The site on this target, a fluoroacetyl-CoA-specific thioesterase-like domain-containing protein, poses a problem of mixed chemistry. Its helices and strands place greasy side chains beside charged groups and exposed backbone, so a binder must cover nonpolar surface without stranding polar atoms. All structures and outcomes described here are computed, and none comes from an assay.

The target sequence is: MSRLRPGLVGEVEAEVTEGMLAPGGRRVLSTPSMIGLMEGASTRAVDHLLPEGWLTVGYLVNVRHLAAAPLGSRVRARAELIEADGRRLVFRVEAWQGDKKLGEGIHERRIVELRRFLERAGGQ

The starting binder, a nanobody, is: EVQLVESGGGQVETGGSLRLSCQASGSTFVIQLMAWFRQRPGKEREFVATILRSKGTTTYGSSVKGRFTISRDNAKSTVYLQMNSLKPEDTAVYYCYAFHGMSPSWGQGTQVTVSS

Numbering is sequential along each chain and follows no antibody scheme. Every swap is made in the binder, and each candidate is compared with the baseline, the best design up to that point.

The first candidate combines S27A and F29R in CDR1 with T59S in CDR2, and predicted affinity is essentially unchanged. Binder F29 packs against target S33, G36 and L37. The arginine instead hydrogen-bonds to the backbone of target E13, while its own backbone bonds to target R44, so polar contacts may offset the lost ring. A27 has no stable contact, and S59 gives up target L118. The baseline stands.

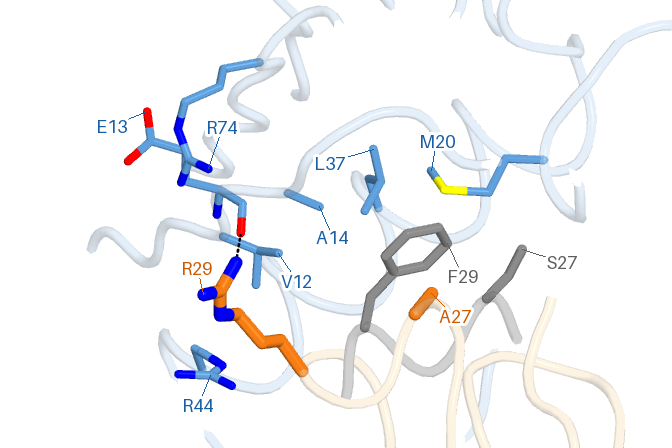
F29R and S27A are shown near target E13, M20, L37 and R44, with old side chains gray, new ones orange and target residues blue. Only one of the repeated predictions is pictured each time, with dashes for its possible hydrogen bonds; a bond that most other predictions lack is treated as absent in the text.

With Q32F and L33Q in CDR1 and M102D in CDR3, the modelled interface deteriorates severely. No reliable pose emerges, so only the original contacts can be described. Binder Q32 hydrogen-bonds to target D47, R109 and the T56 backbone, which phenylalanine's side chain cannot do. Binder L33 covers target F117, and binder M102 lies against target E39, where an aspartate might be repelled.

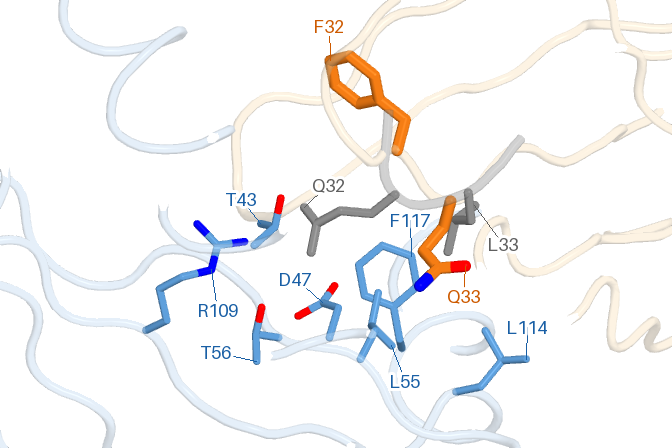
Q32F and L33Q are overlaid on the earlier design's pose, near target D47, T56, R109 and F117.

Pairing Q32R with M102A puts the candidate far behind in the prediction. Binder R32 still packs on target T43 but loses the glutamine's hydrogen bonds, plausibly because arginine can donate them but cannot accept one from target R109. Binder A102 no longer holds target E39, G58 or Y59.

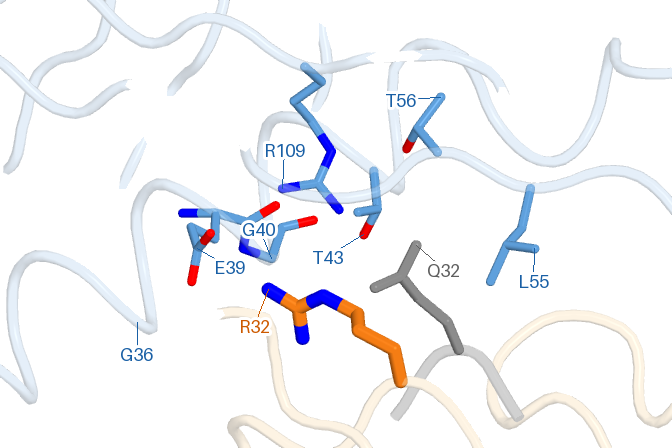
Q32R is shown near target T43, T56 and R109.

For R53L and S54T in CDR2 with G101I in CDR3, predicted affinity decreases sharply. Binder L53 removes a like charge near target R44 but gains no contact, and T54 only grazes target D47. Isoleucine at 101 trades glycine's backbone bond to target R109 for contacts with target I35, G36 and E39. Binder M102 loses target E39, suggesting that the added bulk displaces the loop.

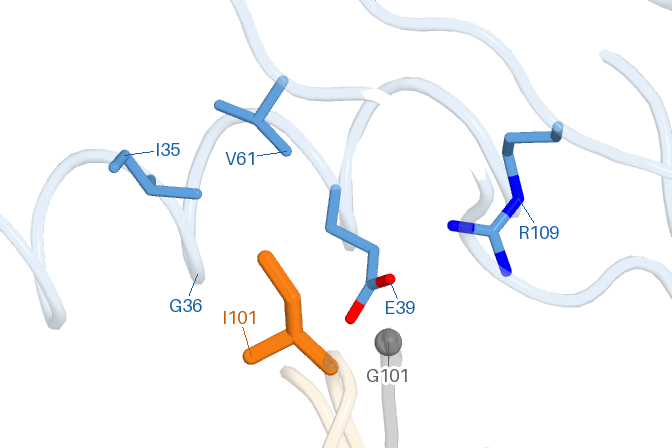
G101I is shown near target I35, G36, E39 and R109.

A candidate carrying F29G and the CDR2 swap T50I comes out behind in the prediction. Binder I50 keeps the threonine's contacts with target L114 and L118, whereas G29 merely brushes the target helix. The likelier cost is removing the ring without a polar contact in return, although binder T28 picks up target M20 and S33.

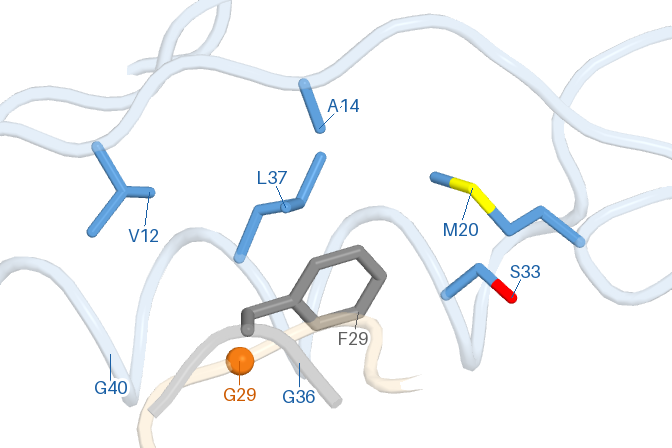
F29G is shown near target S33, G36, L37 and G40.

When S27R accompanies the CDR3 swap Y97T, the modelled interface deteriorates. Binder R27 reaches target S33, but threonine at 97 loses the tyrosine's packing on target F117 and A121. The new contact at the edge probably cannot repay uncovering that hydrophobic patch.

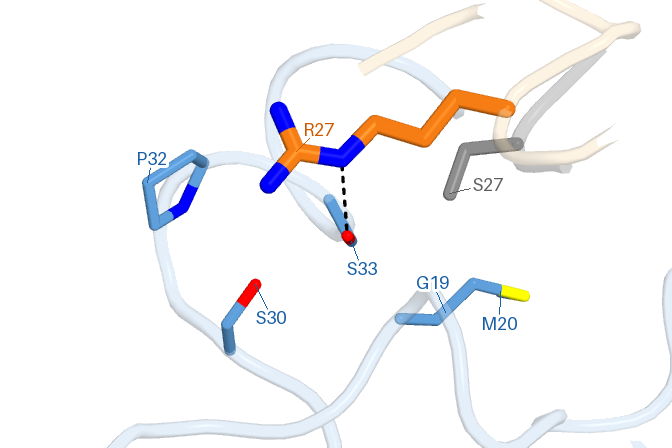
S27R is shown near target M20, P32 and S33.

Predicted affinity for S27G, T59S and the CDR3 swap F99V decreases. Binder F99 spans target L55, V57 and F117, while the shorter valine reaches only F117, which suggests that this surface needs a ring. Position 27 remains marginal, S59 again leaves target L118, and binder T57 loses target E52.

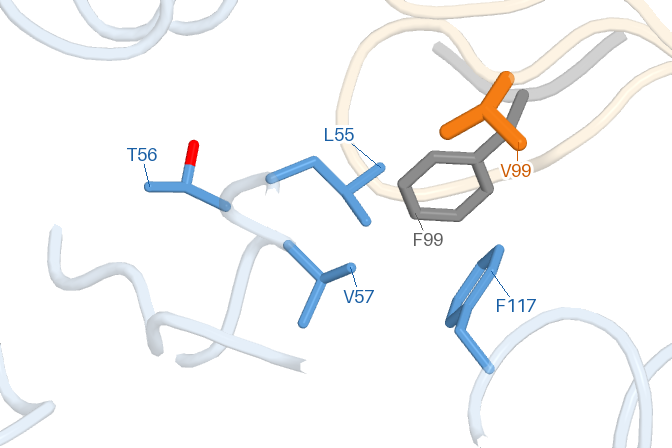
F99V is shown near target L55, V57 and F117.

Q32E, R53K and G101N together fall behind in the prediction. Binder E32 forms a salt bridge with target R109 but loses the bonds to target D47 and T56, consistent with a carboxylate's inability to donate hydrogen bonds. Binder N101 bonds to target E39 in place of R109, and K53 has no lasting contact. The pose shifts, pulling binder V30 off target G40 and R44.

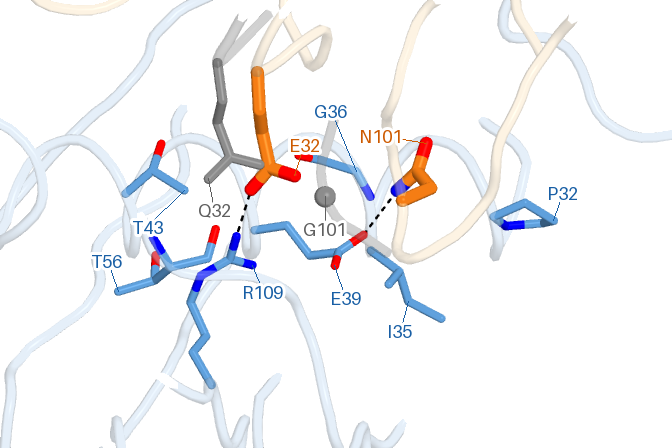
Q32E and G101N are shown near target E39, T43, T56 and R109.

With T50Y, S54H and T59S, all in CDR2, the modelled interface deteriorates. Binder Y50 touches the same target L114 and L118 as threonine, H54 moves from target D47 to H48, and S59 loses its contact. Binder L33 slips from target F117 to L118, and binder K55 loses its bond to the target L50 backbone. The larger side chains may be forcing this rearrangement.

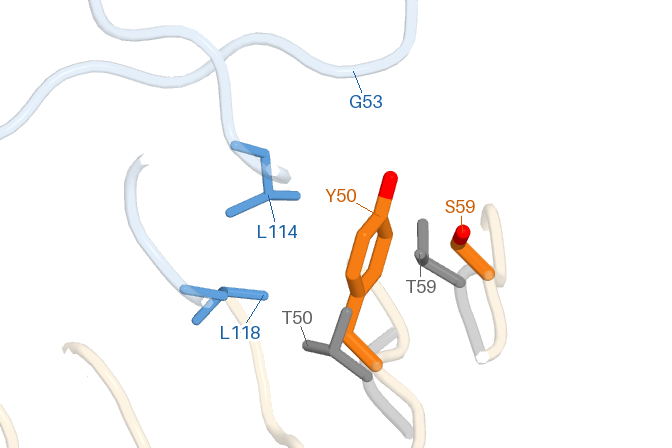
T50Y and T59S are shown near target L114 and L118.

The combination of F29M, F99W and M102T decreases predicted affinity. Each position gives up some packing. Binder M29 only skims target L37, W99 keeps target V57 and F117 but loses L55, and T102 retains just target G58. A larger ring at 99 thus brings no wider coverage, though the loss cannot be assigned to one swap.

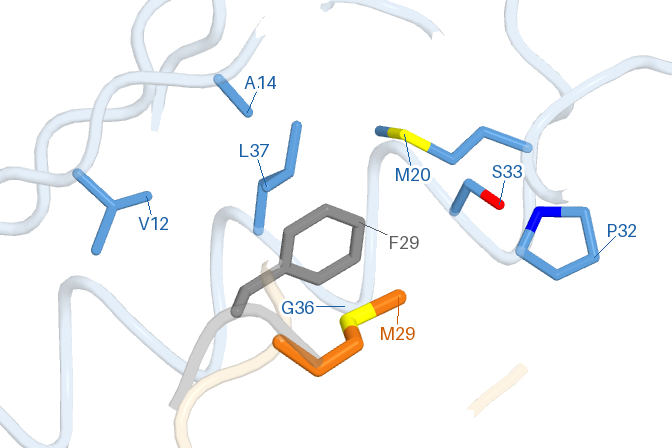
F29M is shown near target S33, G36 and L37.

F29V and V30I in CDR1, with R53T, come out level with the baseline in the prediction and are not kept. Binder V29 loses the ring's packing but bonds through its backbone to target R44, and I30 covers target L37 and G40. T53 removes the like charge near target R44. These gains and losses seem to cancel.

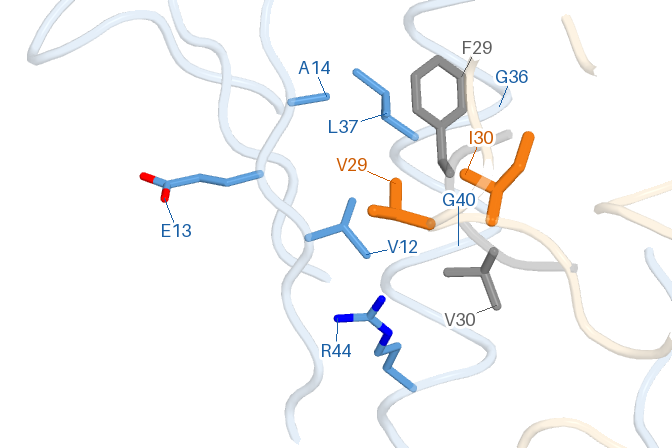
F29V and V30I are shown near target L37, G40 and R44.

For K55D in CDR2 with F99L and M102N, the modelled interface deteriorates greatly. Aspartate at 55 removes a like charge near target R3 but forfeits the lysine's bond to the target L50 backbone. Binder L99, like valine earlier, reaches only target F117. Binder N102 bonds to the target G58 backbone but leaves E39 and Y59, apparently too little compensation.

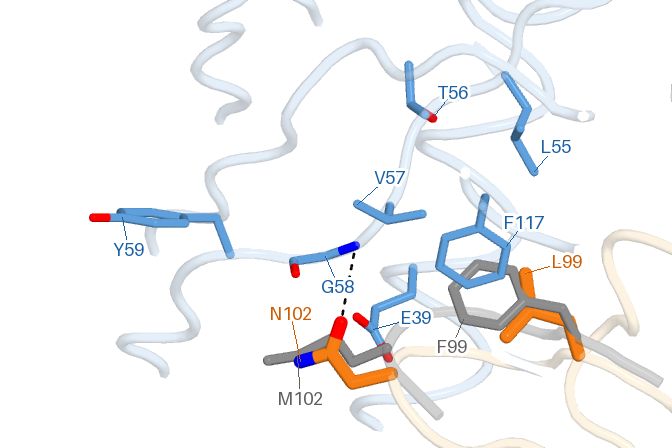
M102N and F99L are shown near target E39, V57, G58 and F117.

T50S, K55S and F99Y leave predicted affinity about the same, so the starting design remains the baseline. Binder Y99 keeps a ring on target V57 and F117, and S50 still touches target L118. S55 loses the bond to target L50, which suggests that this bond is dispensable, at least in this combination.

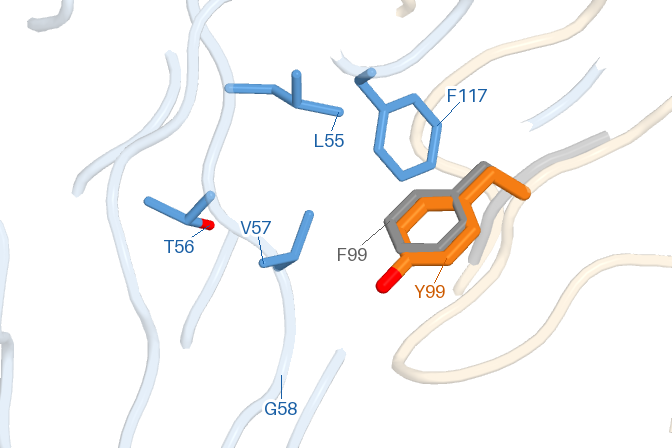
F99Y is shown near target L55, V57 and F117.

Combining F29N with F99Y, the candidate comes out ahead in the prediction. Binder N29 hydrogen-bonds to the target E13 backbone, and its own backbone bonds to target R44. Binder Y99 covers target L55, V57 and F117 and adds a bond to the target G58 backbone, presumably through its hydroxyl. That bond is absent in the previous candidate, so the benefit may depend on context. Both swaps enter the baseline.

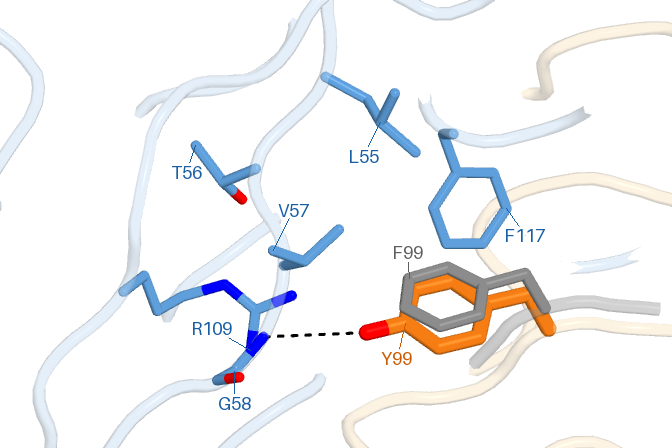
F99Y is shown near target L55, V57, G58 and F117.

On this baseline, V30I, R53S and the CDR3 swap P104S increase predicted affinity. Binder I30 lies over target G36 and G40, whose lack of side chains leaves room for a branched residue. S53 removes the like charge beside target R44, and position 104 has no stable contact before or after. Similar swaps at 30 and 53 brought no net gain earlier, so the contacts explain this result only partly. All three are carried forward.

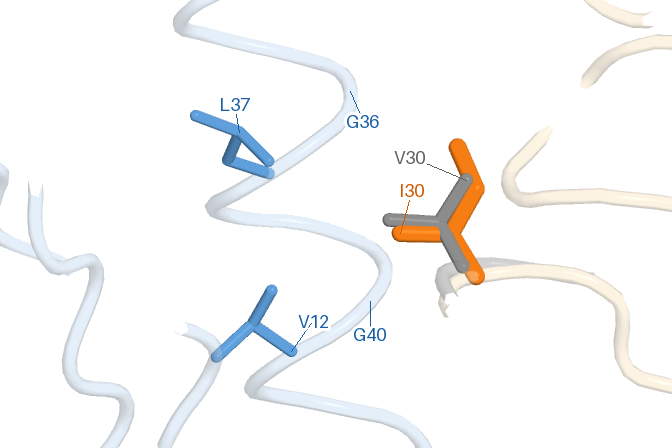
V30I is shown near target G36, L37 and G40.

With L52M and S54A in CDR2 and M102S, the modelled interface improves. Binder M52 keeps the contact with target L114, and A54 those with target D47 and H48. Serine at 102 gives up methionine's packing but adds a side-chain hydrogen bond to target E39 alongside the existing backbone bond. None of the other replacements at 102 shows that bond, making it a plausible, though not isolated, source of the gain. This candidate becomes the baseline.

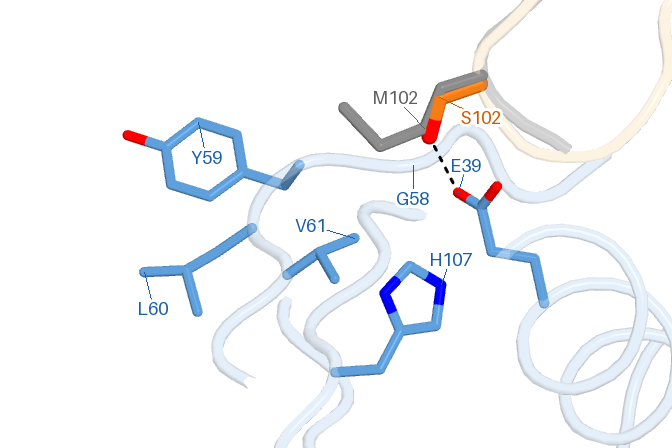
M102S is shown near target E39, G58 and Y59.

T57V in CDR2 and G101R put the candidate far behind in the prediction. Binder V57 packs on target E52 as threonine does. Binder R101 touches target G36 but loses the backbone bond to target R109, while binder Y99 loses its bond to target G58 and binder Y97 leaves target F117. As with isoleucine and asparagine, a side chain at 101 appears to disturb the interface. Neither swap is kept.

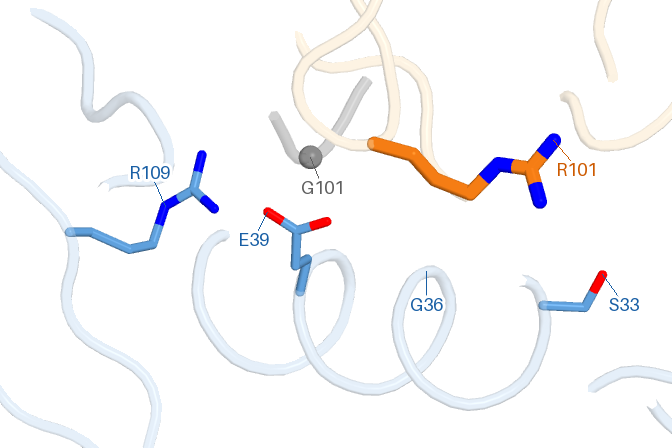
G101R is shown near target G36, E39 and R109.

The best design overall therefore carries F29N, V30I, L52M, R53S, S54A, F99Y, M102S and P104S. It comes out far ahead of the start in the prediction, with a confidently modelled interface.

Its sequence is: EVQLVESGGGQVETGGSLRLSCQASGSTNIIQLMAWFRQRPGKEREFVATIMSAKGTTTYGSSVKGRFTISRDNAKSTVYLQMNSLKPEDTAVYYCYAYHGSSSSWGQGTQVTVSS

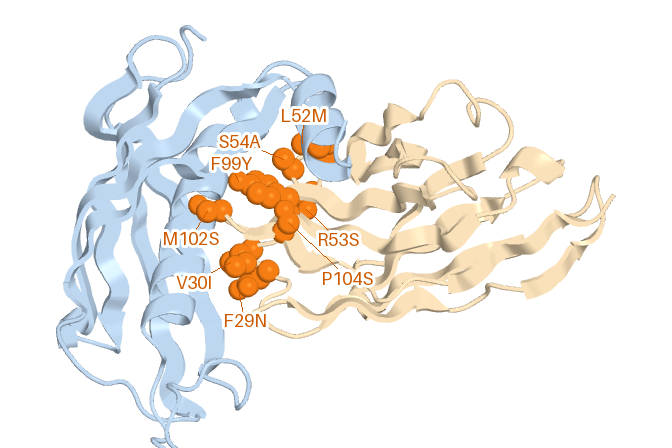
The final complex is shown with the target pale blue, the binder pale orange and side chains that differ from the start as orange spheres.

For this target, the predictions favor hydrophobic cover bordered by hydrogen bonds, with the caveat that every swap is tested in combination. Binder Y97 and Y99 provide rings for target L55, V57, F117 and A121, while framework F37 and F47, with T50 and M52, cover the target helix bearing L114 and L118. Position 32 suits glutamine, whose amide both donates and accepts among target D47, T56 and R109. Position 101 suits glycine, with its backbone bonded to target R109.

Around these, the predictions favor asparagine at binder 29 for the target E13 backbone, a branched aliphatic residue at 30 over the target's helical glycines, small neutral residues at 53 and 54, and serine at 102 for target E39. They weigh against charge or a ring at 32, a side chain at 101, added bulk at 50, and the loss of either ring at 97 or 99.